# Design review: a nanobody against a bacterial archease domain

The starting design is a 118-residue nanobody (VHH) that sets all three binding loops, CDR1, CDR2 and CDR3, against a bacterial archease domain-containing protein.

Target sequence: MNRHRQIEHTADLGLEIWGDSRSELFAQAACALREVIVAEAPVNPRETQEIEVSGSDDAELLVAWLSELLFLFECRGFLPSECKLEFGENCLRAQVKGEPFDPQRHPLEREIKAITHHQVLVEEKDGQWHARVYVDI

Starting nanobody: QGQLVESGGGLVQPGGSLRLSCADAGDIGFKYLAAWYRQAPGKERELVARITIAGFTKYADFVKGRFTISRDNAKSTLYLQMNSLKPEDTAMYYCARPDYDDSYELYWGQGTRVTVSA

Predicted structure:
């Protein structure tokens, strides 16, 4: 009789994101991340956070972008509502409006441990942008 | 933002227990990311335990189930329950949370001393 076995475990959640531009794609990615955390709870643009991240391509930029937003949520309870994004050479700068998490207004939906590089994809074809990213829940 | 004040340290025999508390005199408290660090003489400050906004906890490897981080948001207080204390746990213990005024900096308490010796 075996005294051990493997247990299948999946702790990843996949996000697929679309946009009509690079900026819209990343703004929609921020919205997707927020919706994992607090679902469709309304988030008001009460304060502004300035974010700058670096990455050698769009996939690295996307992971860095979402990881920074997750960091601000964990550290300050910041929930994004609106983004203004500017792209430079290997970097992304953003002014993100939102508000601090309030458990009565923003019930937690899921806990996110990390944004992963697993099978991350960012592609553009004929002006249409698509991304896929997995988060560790 | 107000001062973070640790308490509950002291001298304890090996195998003993202590409960550390950290109070935030301000109104921010520990409802977000919060942590306990320690620094032994001649060593670098190291993470002991952290707790996230959602209540997910992580402990340094040396903790091995002996310590428990928790918080009471109504009291703006962070706790570290330390059981089965060893002489190696002798250190200054600090609570920390992200600084609300300076982006990504940690905001530190003044520390409470824990001494584990016979």
């Amino acid at each position: 009789m075996n005294r051990h076995r493997q247990i299948e475990h999946t702790a990843d959640l996949g996000l697929e994101i679309w946009g009509d531009s690079r900026s819209e794609l990343f703004a929609q990615a921020a919205c997707a991340l927020r919706e994992v955390i607090v679902a469709e709870a309304p988030v008001n643009p009460r304060e502004t956070q300035e974010i700058e991240v670096s990455g050698s391509d769009d996939a690295e930029l996307l992971v860095a972008w979402l990881s920074e937003l997750l960091f601000l949520f964990e550290c300050r309870g910041f929930l994004p509502s609106e983004c203004k994004l500017e792209f430079g050479e290997n970097c992304l700068r953003a002014q993100v409006k939102g508000e601090p998490f309030d458990p009565q207004r923003h019930p937690l939906e899921r806990e996110i441990k990390a944004i992963t590089h697993h099978q991350v994809l960012v592609e553009e074809k004929d002006g249409q942008w698509h991304a896929r990213v997995y988060v560790d829940i | 933002q107000g001062q973070l004040v640790e308490s509950g340290g002291g001298l304890v025999q090996p195998g003993g227990s202590l409960r550390l508390s950290c109070a935030d005199a301000g109104d921010i408290g520990f409802k977000y990311l919060a942590a306990w660090y320690r620094q032994a003489p001649g060593k670098e400050r190291e993470l002991v335990a952290r707790i996230t906004i959602a209540g997910f906890t992580k402990y340094a490897d040396f903790v091995k189930g002996r310590f428990t981080i928790s918080r009471d948001n109504a009291k703006s207080t962070l706790y570290l329950q330390m059981n089965s204390l060893k002489p190696e746990d002798t250190a200054m213990y600090y609570c920390a949370r992200p600084d609300y005024d300076d982006s990504y900096e940690l905001y530190w308490g003044q520390g409470t001393r824990v001494t584990v010796s016979a």

Every structure and outcome here is computed, and none rests on a measurement. Residues are numbered sequentially along each chain, not by an antibody scheme.

In CDR1, Tyr32 lies against target Cys75, Arg76 and Gly77, while Leu33 shares a backbone-to-backbone hydrogen bond with target Glu74. In CDR2, Thr52 rests on target Glu74, Ile53 on Phe73 and Phe101, Ala54 on Glu111, and Phe56 on Lys113. In CDR3, Pro98 touches target Cys75, the backbones of Asp99 and Tyr100 hydrogen-bond to target Arg76, and Tyr104 lies on target Phe71 while hydrogen-bonding to Glu68.

Each step mutates the nanobody and is compared with the baseline, the best design up to that point.

## Step 1: Tyr32Leu + Leu33Tyr + Glu105Ser

The Tyr32Leu + Leu33Tyr + Glu105Ser variant, modelled with the target, is seemingly a weaker binder. It removes the ring covering target Cys75, Arg76 and Gly77 and enlarges the residue whose backbone bonds to Glu74. Binder Glu105 has no stable contact to lose. The variant cannot be placed reliably on the target, so no single mutation can be blamed.

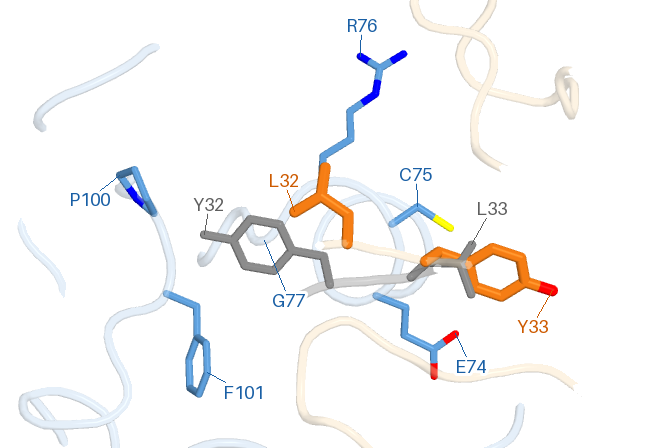
Tyr32Leu + Leu33Tyr near target Glu74 to Gly77, with old side chains gray, new ones orange and target residues blue. Throughout, dashed lines are the polar contacts of just the one model drawn; some don't hold up in repeat predictions, and the text doesn't count them.

## Step 2: Tyr32Arg

Modelling Tyr32Arg suggests poorer binding. A flexible cation replaces the aromatic ring, and no dependable binding position emerges. Arginine probably covers target Cys75 to Gly77 less well, and it may also repel target Arg76.

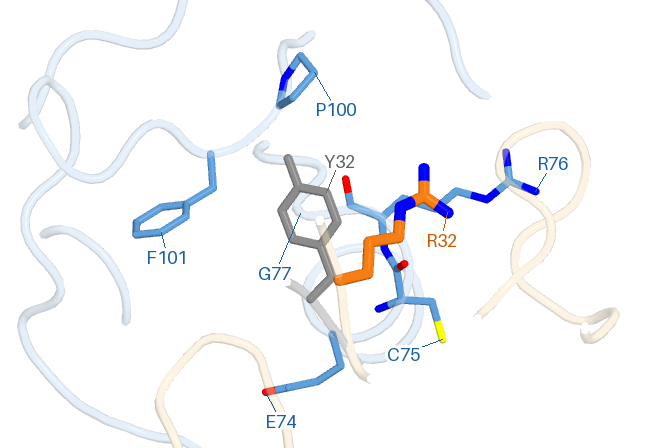
Tyr32Arg, overlaid on the baseline pose, near target Cys75, Arg76 and Gly77.

## Step 3: Thr52Arg + Pro98Val + Ser103Trp

Once Thr52Arg + Pro98Val + Ser103Trp is introduced, the nanobody is predicted to become a weaker binder. In the baseline, Thr52 meets target Glu74, Pro98 meets Cys75 and Ser103 only grazes Arg76. The mutations add bulk and remove a proline's restraint on CDR3, but the modelled complex is too uncertain to show which matters.

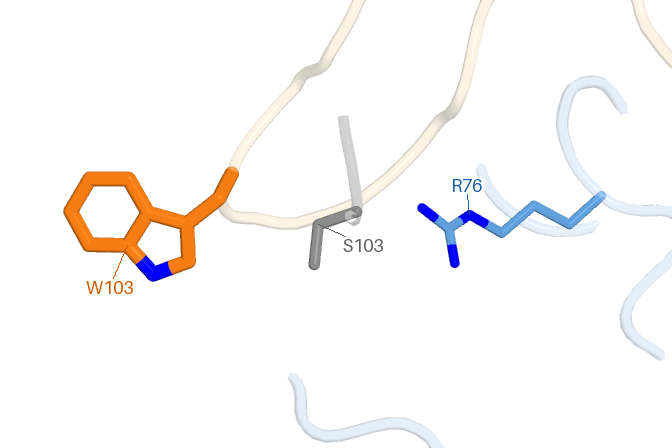
Ser103Trp, overlaid on the baseline pose, beside target Arg76.

## Step 4: Asp99Gln

With Asp99Gln, the binder is expected to grip the target more loosely than the baseline does. Asp99 bonds to target Arg76 through its backbone, which glutamine also has, so that contact does not explain the loss. The variant's placement is unresolved. The aspartate may help shape CDR3 or supply favorable charge near the arginine.

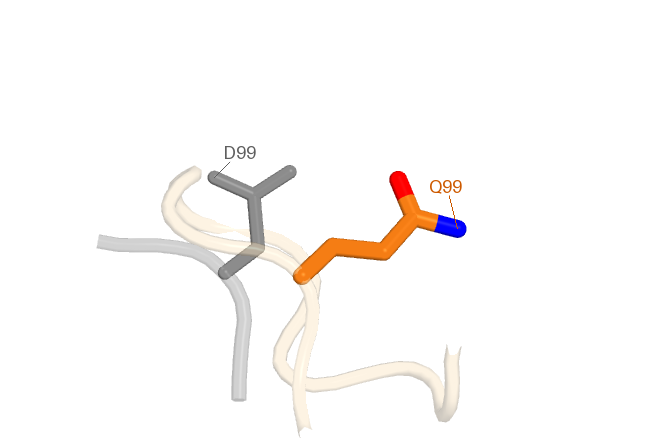
Asp99Gln, with no target residue near enough to be drawn.

## Step 5: Thr52Lys

Assessed with Thr52Lys, the binder outperforms the baseline in predicted binding. Threonine simply rests against target Glu74. Lysine keeps that contact, reaches target Glu111 as well, and forms salt bridges with both. A long side chain ending in a compact positive charge appears well matched to this pair of acids. Thr52Lys is carried forward.

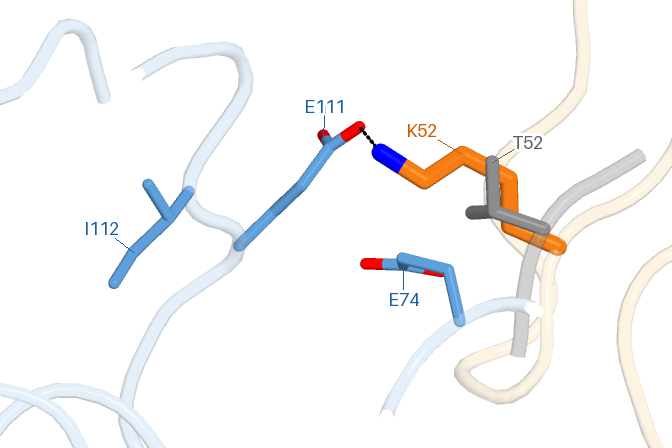
Thr52Lys with target Glu74, Glu111 and Ile112.

## Step 6: Ala54Gly

In the Ala54Gly variant, the computed interaction is greatly strengthened. Ala54, which in the current baseline sits on target Leu108, gives way to a glycine that hardly reaches it. Binder Phe56 now settles on Leu108, and binder Ser103 gains contact with target Cys75. Losing the methyl group may let the nanobody seat more closely, or glycine may allow a more comfortable turn in CDR2. Ala54Gly joins the baseline.

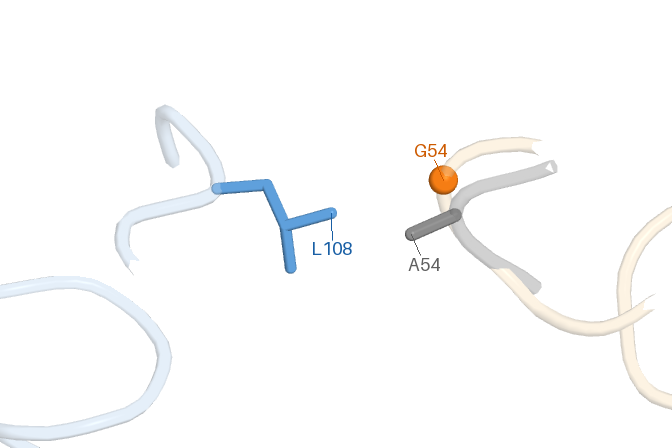
Ala54Gly beside target Leu108.

## Step 7: Tyr32Met + Ile53Trp + Ser103Ala

The modelled Tyr32Met + Ile53Trp + Ser103Ala variant appears to be a much weaker binder, with no trustworthy position on the target. All three loops are disturbed. CDR1 loses its ring over target Cys75 to Gly77, CDR2 gains bulk where isoleucine fits against Phe73 and Phe101, and CDR3 loses a serine that by now touches Phe71 and Cys75 and hydrogen-bonds to Arg76. Their separate costs are unknown.

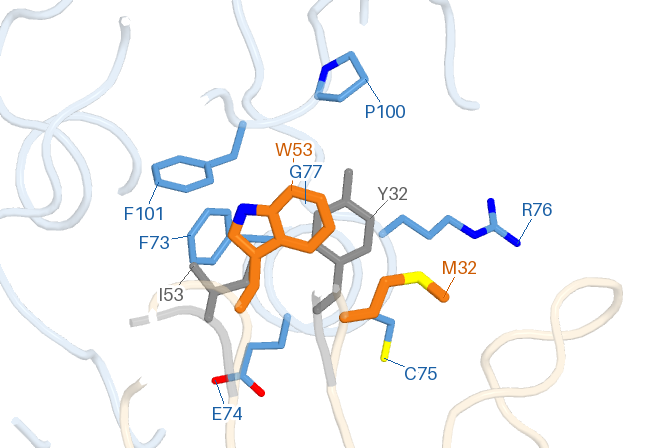
Tyr32Met + Ile53Trp with target Phe73 to Gly77 and Phe101.

## Step 8: Lys52Asn

Evaluating Lys52Asn predicts far poorer binding, and the nanobody no longer docks convincingly. Asparagine is neutral and shorter than lysine, so it cannot reproduce the salt bridges to target Glu74 and Glu111. Polarity alone seems insufficient here.

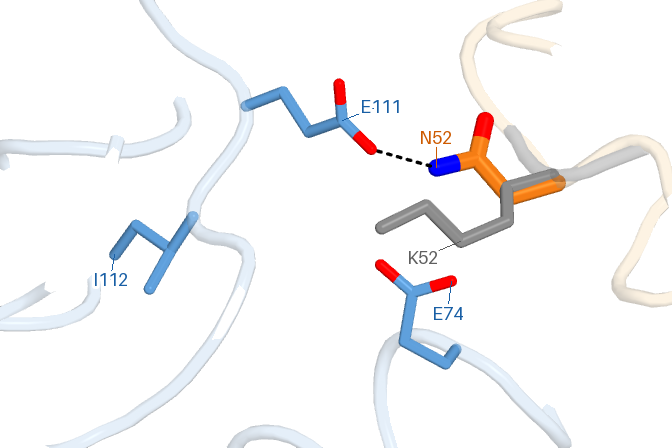
Lys52Asn near target Glu74, Glu111 and Ile112.

## Step 9: Gly54Glu

Introducing Gly54Glu makes the nanobody a much weaker binder in the model. Where glycine only brushes target Leu108, glutamate lies against both Leu108 and Glu111. Its neighbors pay for this: binder Lys52 loses its packing on Glu111, and Phe56 comes off Leu108. Crowding is the likely cause, perhaps worsened by placing one acid beside another.

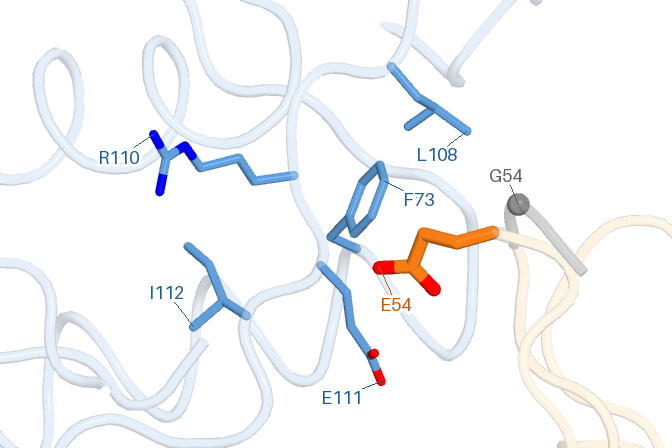
Gly54Glu with target Leu108, Arg110 and Glu111.

## Step 10: Lys52His

Once Lys52His is made, the binder is expected to hold the target far more loosely than the baseline does. No clear binding geometry emerges. Histidine has less reach than lysine and is mostly uncharged at neutral pH, so it presumably fails to bridge target Glu74 and Glu111.

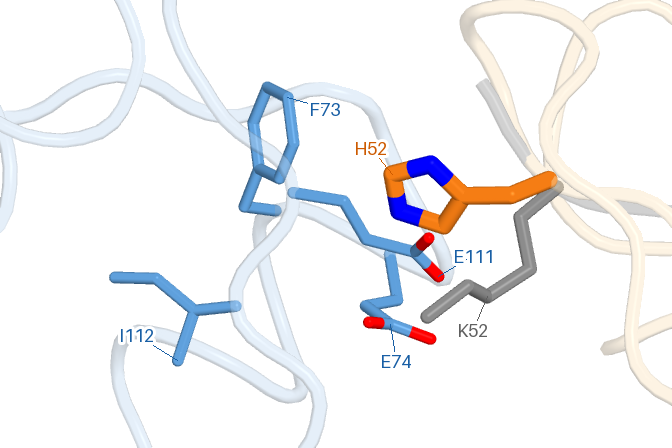
Lys52His near target Phe73, Glu74, Glu111 and Ile112.

## Step 11: Gly54Met

With Gly54Met, predicted binding falls far below the baseline. Methionine touches target Leu108, Arg110 and Glu111, and binder Ile53 gains contact with Glu74. Yet Lys52 again loses its packing on target Glu111, as does Phe56 on Leu108. Since neutral and acidic side chains displace the same contacts, and even alanine trails glycine, the position seems to need glycine's small size or backbone freedom.

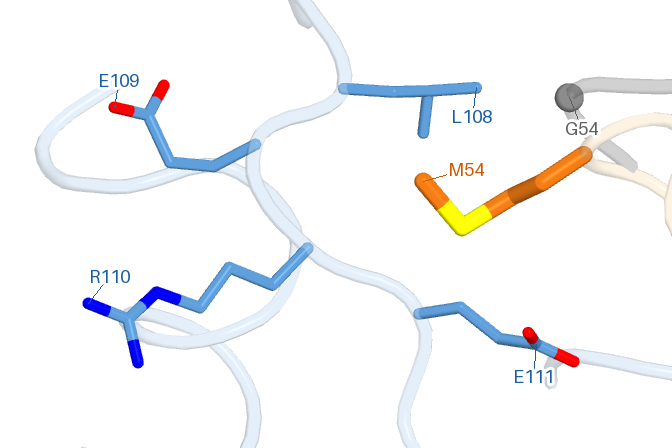
Gly54Met beside target Leu108 to Glu111.

## Step 12: Phe56Tyr

In the Phe56Tyr variant, the predicted strength of the interaction is about preserved. The ring stays on target Glu111 but leaves Leu108, which binder Ile53 picks up. The exchange plausibly evens out, with no evident gain from the added hydroxyl. The baseline keeps Phe56.

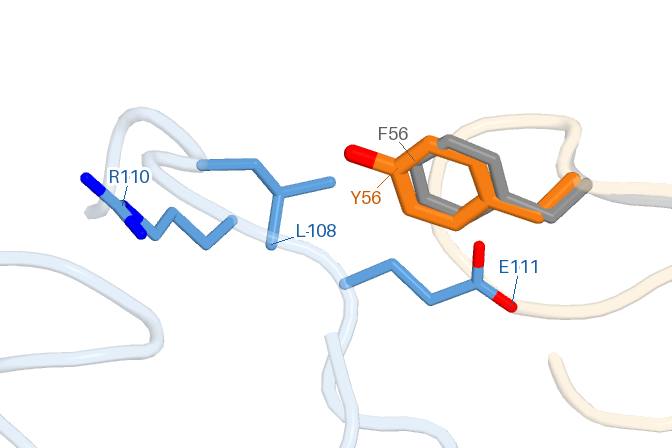
Phe56Tyr with target Leu108, Arg110 and Glu111.

## Step 13: Tyr32Val + Phe56Met + Asp101Gly

The Tyr32Val + Phe56Met + Asp101Gly variant, as modelled, looks a far weaker binder. It gives up the rings that cover target Cys75 to Gly77 and Leu108 and Glu111, along with an acid at the fringe of target Arg76. Valine may be too short to stand in for tyrosine, but the complex is poorly defined and the effects cannot be separated.

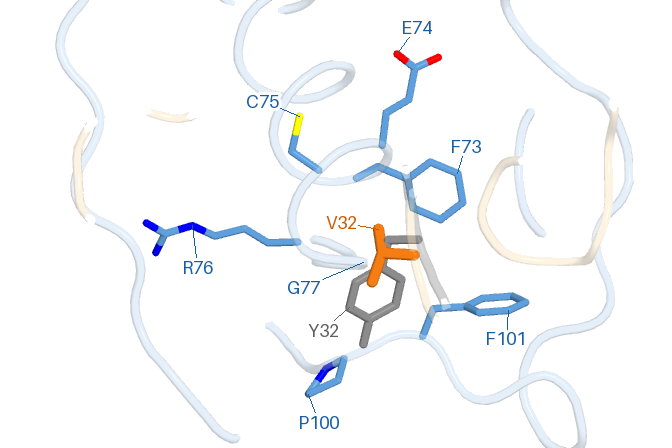
Tyr32Val near target Cys75, Arg76 and Gly77.

## Step 14: Leu33Tyr + Phe56Tyr + Tyr104Arg

Modelling Leu33Tyr + Phe56Tyr + Tyr104Arg suggests much poorer binding. Arg104 replaces a hydrogen bond to target Glu68 with a salt bridge and stays on Phe71, while Tyr56 keeps only Glu111. Tyr33 loses the backbone hydrogen bond to target Glu74 and scarcely meets it. Elsewhere, binder Ile53 gains Glu74 and Ser103 leaves Cys75. Because Phe56Tyr alone is about neutral, the lost backbone bond is a reasonable suspect, though Leu33Tyr is not tested by itself.

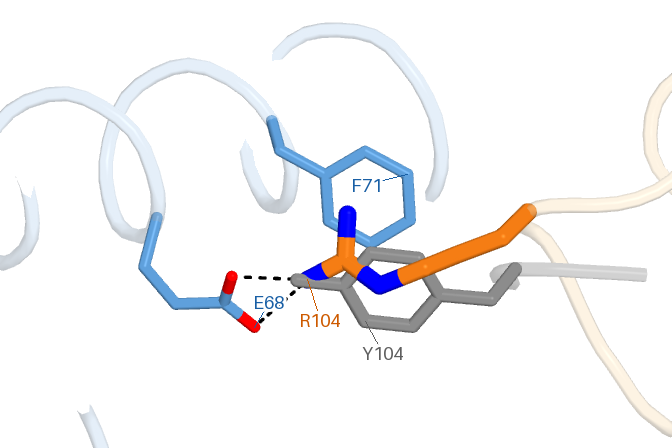
Tyr104Arg with target Glu68 and Phe71.

## Step 15: Ile28Pro + Ser103Pro + Tyr104Arg

Once Ile28Pro + Ser103Pro + Tyr104Arg is introduced, the nanobody is predicted to become a tighter binder. Pro103 gives up serine's hydrogen bond to target Arg76 but fits against Phe71, Cys75 and Arg76, and the backbone of binder Tyr100 regains a hydrogen bond to Arg76. Arg104 again pairs with target Glu68 and lies on Phe71. Position 28 makes no lasting contact before or after.

Proline may steady CDR3 while arginine adds complementary charge, although no mutation can claim the gain alone. The result also shows that Arg104, present in step 14, is compatible with good predicted binding. All three mutations are carried forward.

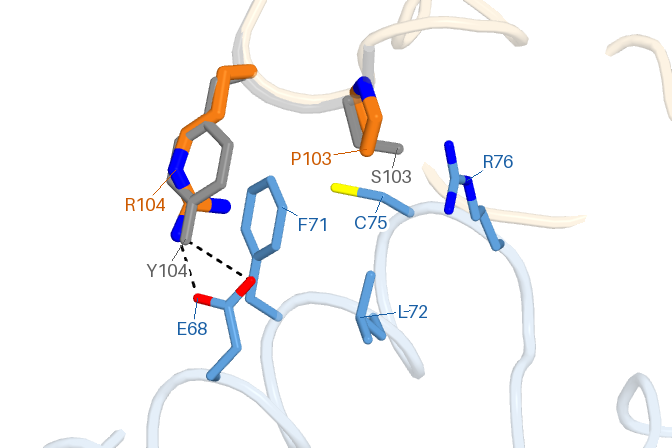
Ser103Pro + Tyr104Arg with target Glu68, Phe71, Cys75 and Arg76.

## Step 16: Phe56Arg

With Phe56Arg, the expected grip on the target is looser than the baseline's. Arginine forms a salt bridge with target Glu111, but abandons Leu108 and brings its charge close to target Lys113. Binder Lys52 also loses its packing on Glu111. The new salt bridge probably competes for an acid that is already engaged, at the price of repulsion and lost hydrophobic contact.

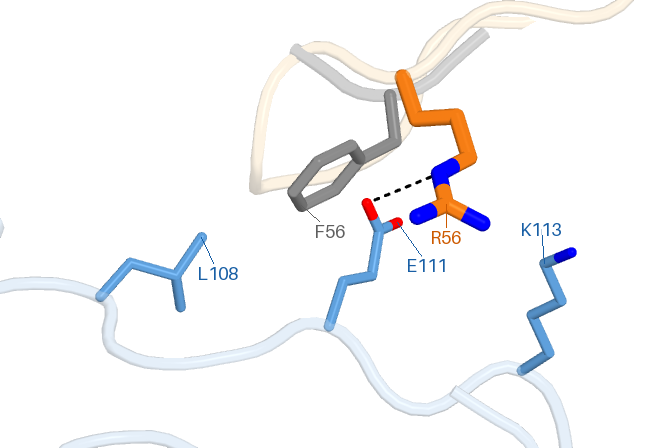
Phe56Arg with target Leu108, Glu111 and Lys113.

## Step 17: Tyr32Thr + Lys52Arg + Pro98Asn

Assessed with Tyr32Thr + Lys52Arg + Pro98Asn, the binder greatly underperforms the baseline in computed binding and finds no reliable placement. Tyr32 and Pro98, which both lie on target Cys75, become small polar residues. Arginine retains the charge at position 52, but its broader tip may fit differently between target Glu74 and Glu111. Its share of the loss is unknown.

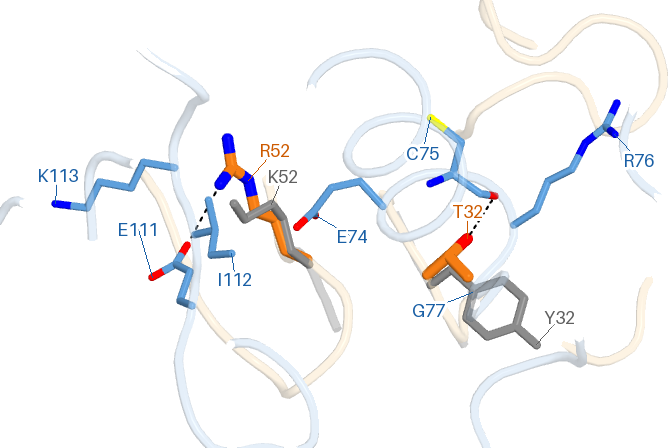
Lys52Arg + Tyr32Thr near target Glu74 to Gly77 and Glu111.

## Step 18: Leu33Ile + Asp102Pro + Arg104Phe

In the Leu33Ile + Asp102Pro + Arg104Phe variant, the modelled interaction is greatly weakened. Ile33 keeps the backbone bond and adds packing on target Glu74 and Cys75, while binder Tyr32 gains a hydrogen bond to the Arg76 backbone. Phe104 touches target Phe71, Leu72 and Arg76 but forfeits the Glu68 salt bridge. Position 102 loses its glancing contact with Arg76, and binder Pro103 comes away from Phe71, Cys75 and Arg76. The damage seems to lie in CDR3, where adjacent prolines or the lost charge pair could shift the loop.

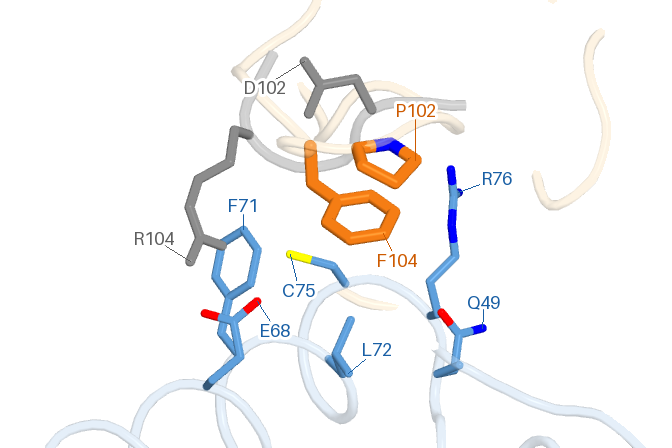
Arg104Phe + Asp102Pro with target Glu68, Phe71, Leu72 and Arg76.

## The resulting design: Ile28Pro + Thr52Lys + Ala54Gly + Ser103Pro + Tyr104Arg

The best design is the baseline set in step 15. It is predicted to bind far better than the start, and its interface is modelled with confidence.

Final nanobody: QGQLVESGGGLVQPGGSLRLSCADAGDPGFKYLAAWYRQAPGKERELVARIKIGGFTKYADFVKGRFTISRDNAKSTLYLQMNSLKPEDTAMYYCARPDYDDPRELYWGQGTRVTVSA

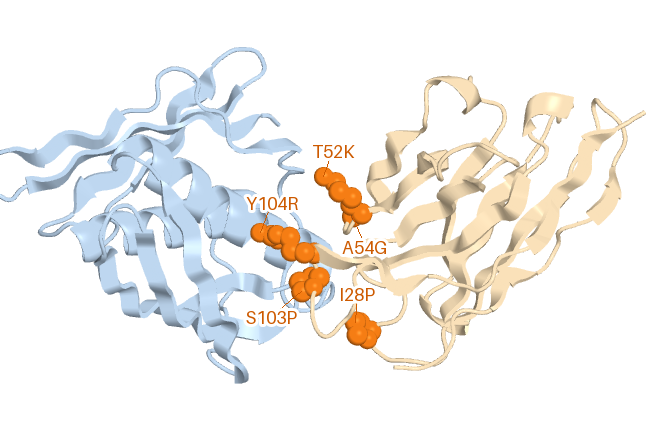
The whole final complex, with the target pale blue, the binder pale orange and the side chains that differ from the start as orange spheres.

## What this target wants from a binder

The predictions favor close packing around target Phe71 to Gly77, with positive charges placed at specific glutamates. In CDR1, they favor the aromatic Tyr32 over target Cys75 to Gly77. Every variant replacing it fares worse, though only arginine is tested alone. Position 33 should preserve its backbone bond to target Glu74, as leucine does, and both variants with tyrosine there lose ground.

In CDR2, the clearest preferences are lysine at 52, bridging target Glu74 and Glu111, and glycine at 54, apparently leaving room for its neighbors. Ile53 supplies hydrophobic contact with target Phe73 and Phe101. Position 56 suits an uncharged aromatic ring, either phenylalanine or tyrosine.

In CDR3, the favored arrangement has Pro98 on target Cys75, the Tyr100 and Asp101 backbones bonded to Arg76, Pro103 against Phe71, Cys75 and Arg76, and Arg104 paired with Glu68. The support for Pro103 and Arg104 comes as a package with Pro28. Aspartate is preferred to glutamine at 99.

The predictions argue against shorter, neutral residues at 52, side chains at 54, and arginine at 32 or 56, where the target has positive charges of its own. They also suggest judging any new contact by what it displaces, since several variants gain packing or a salt bridge locally while their predicted binding falls.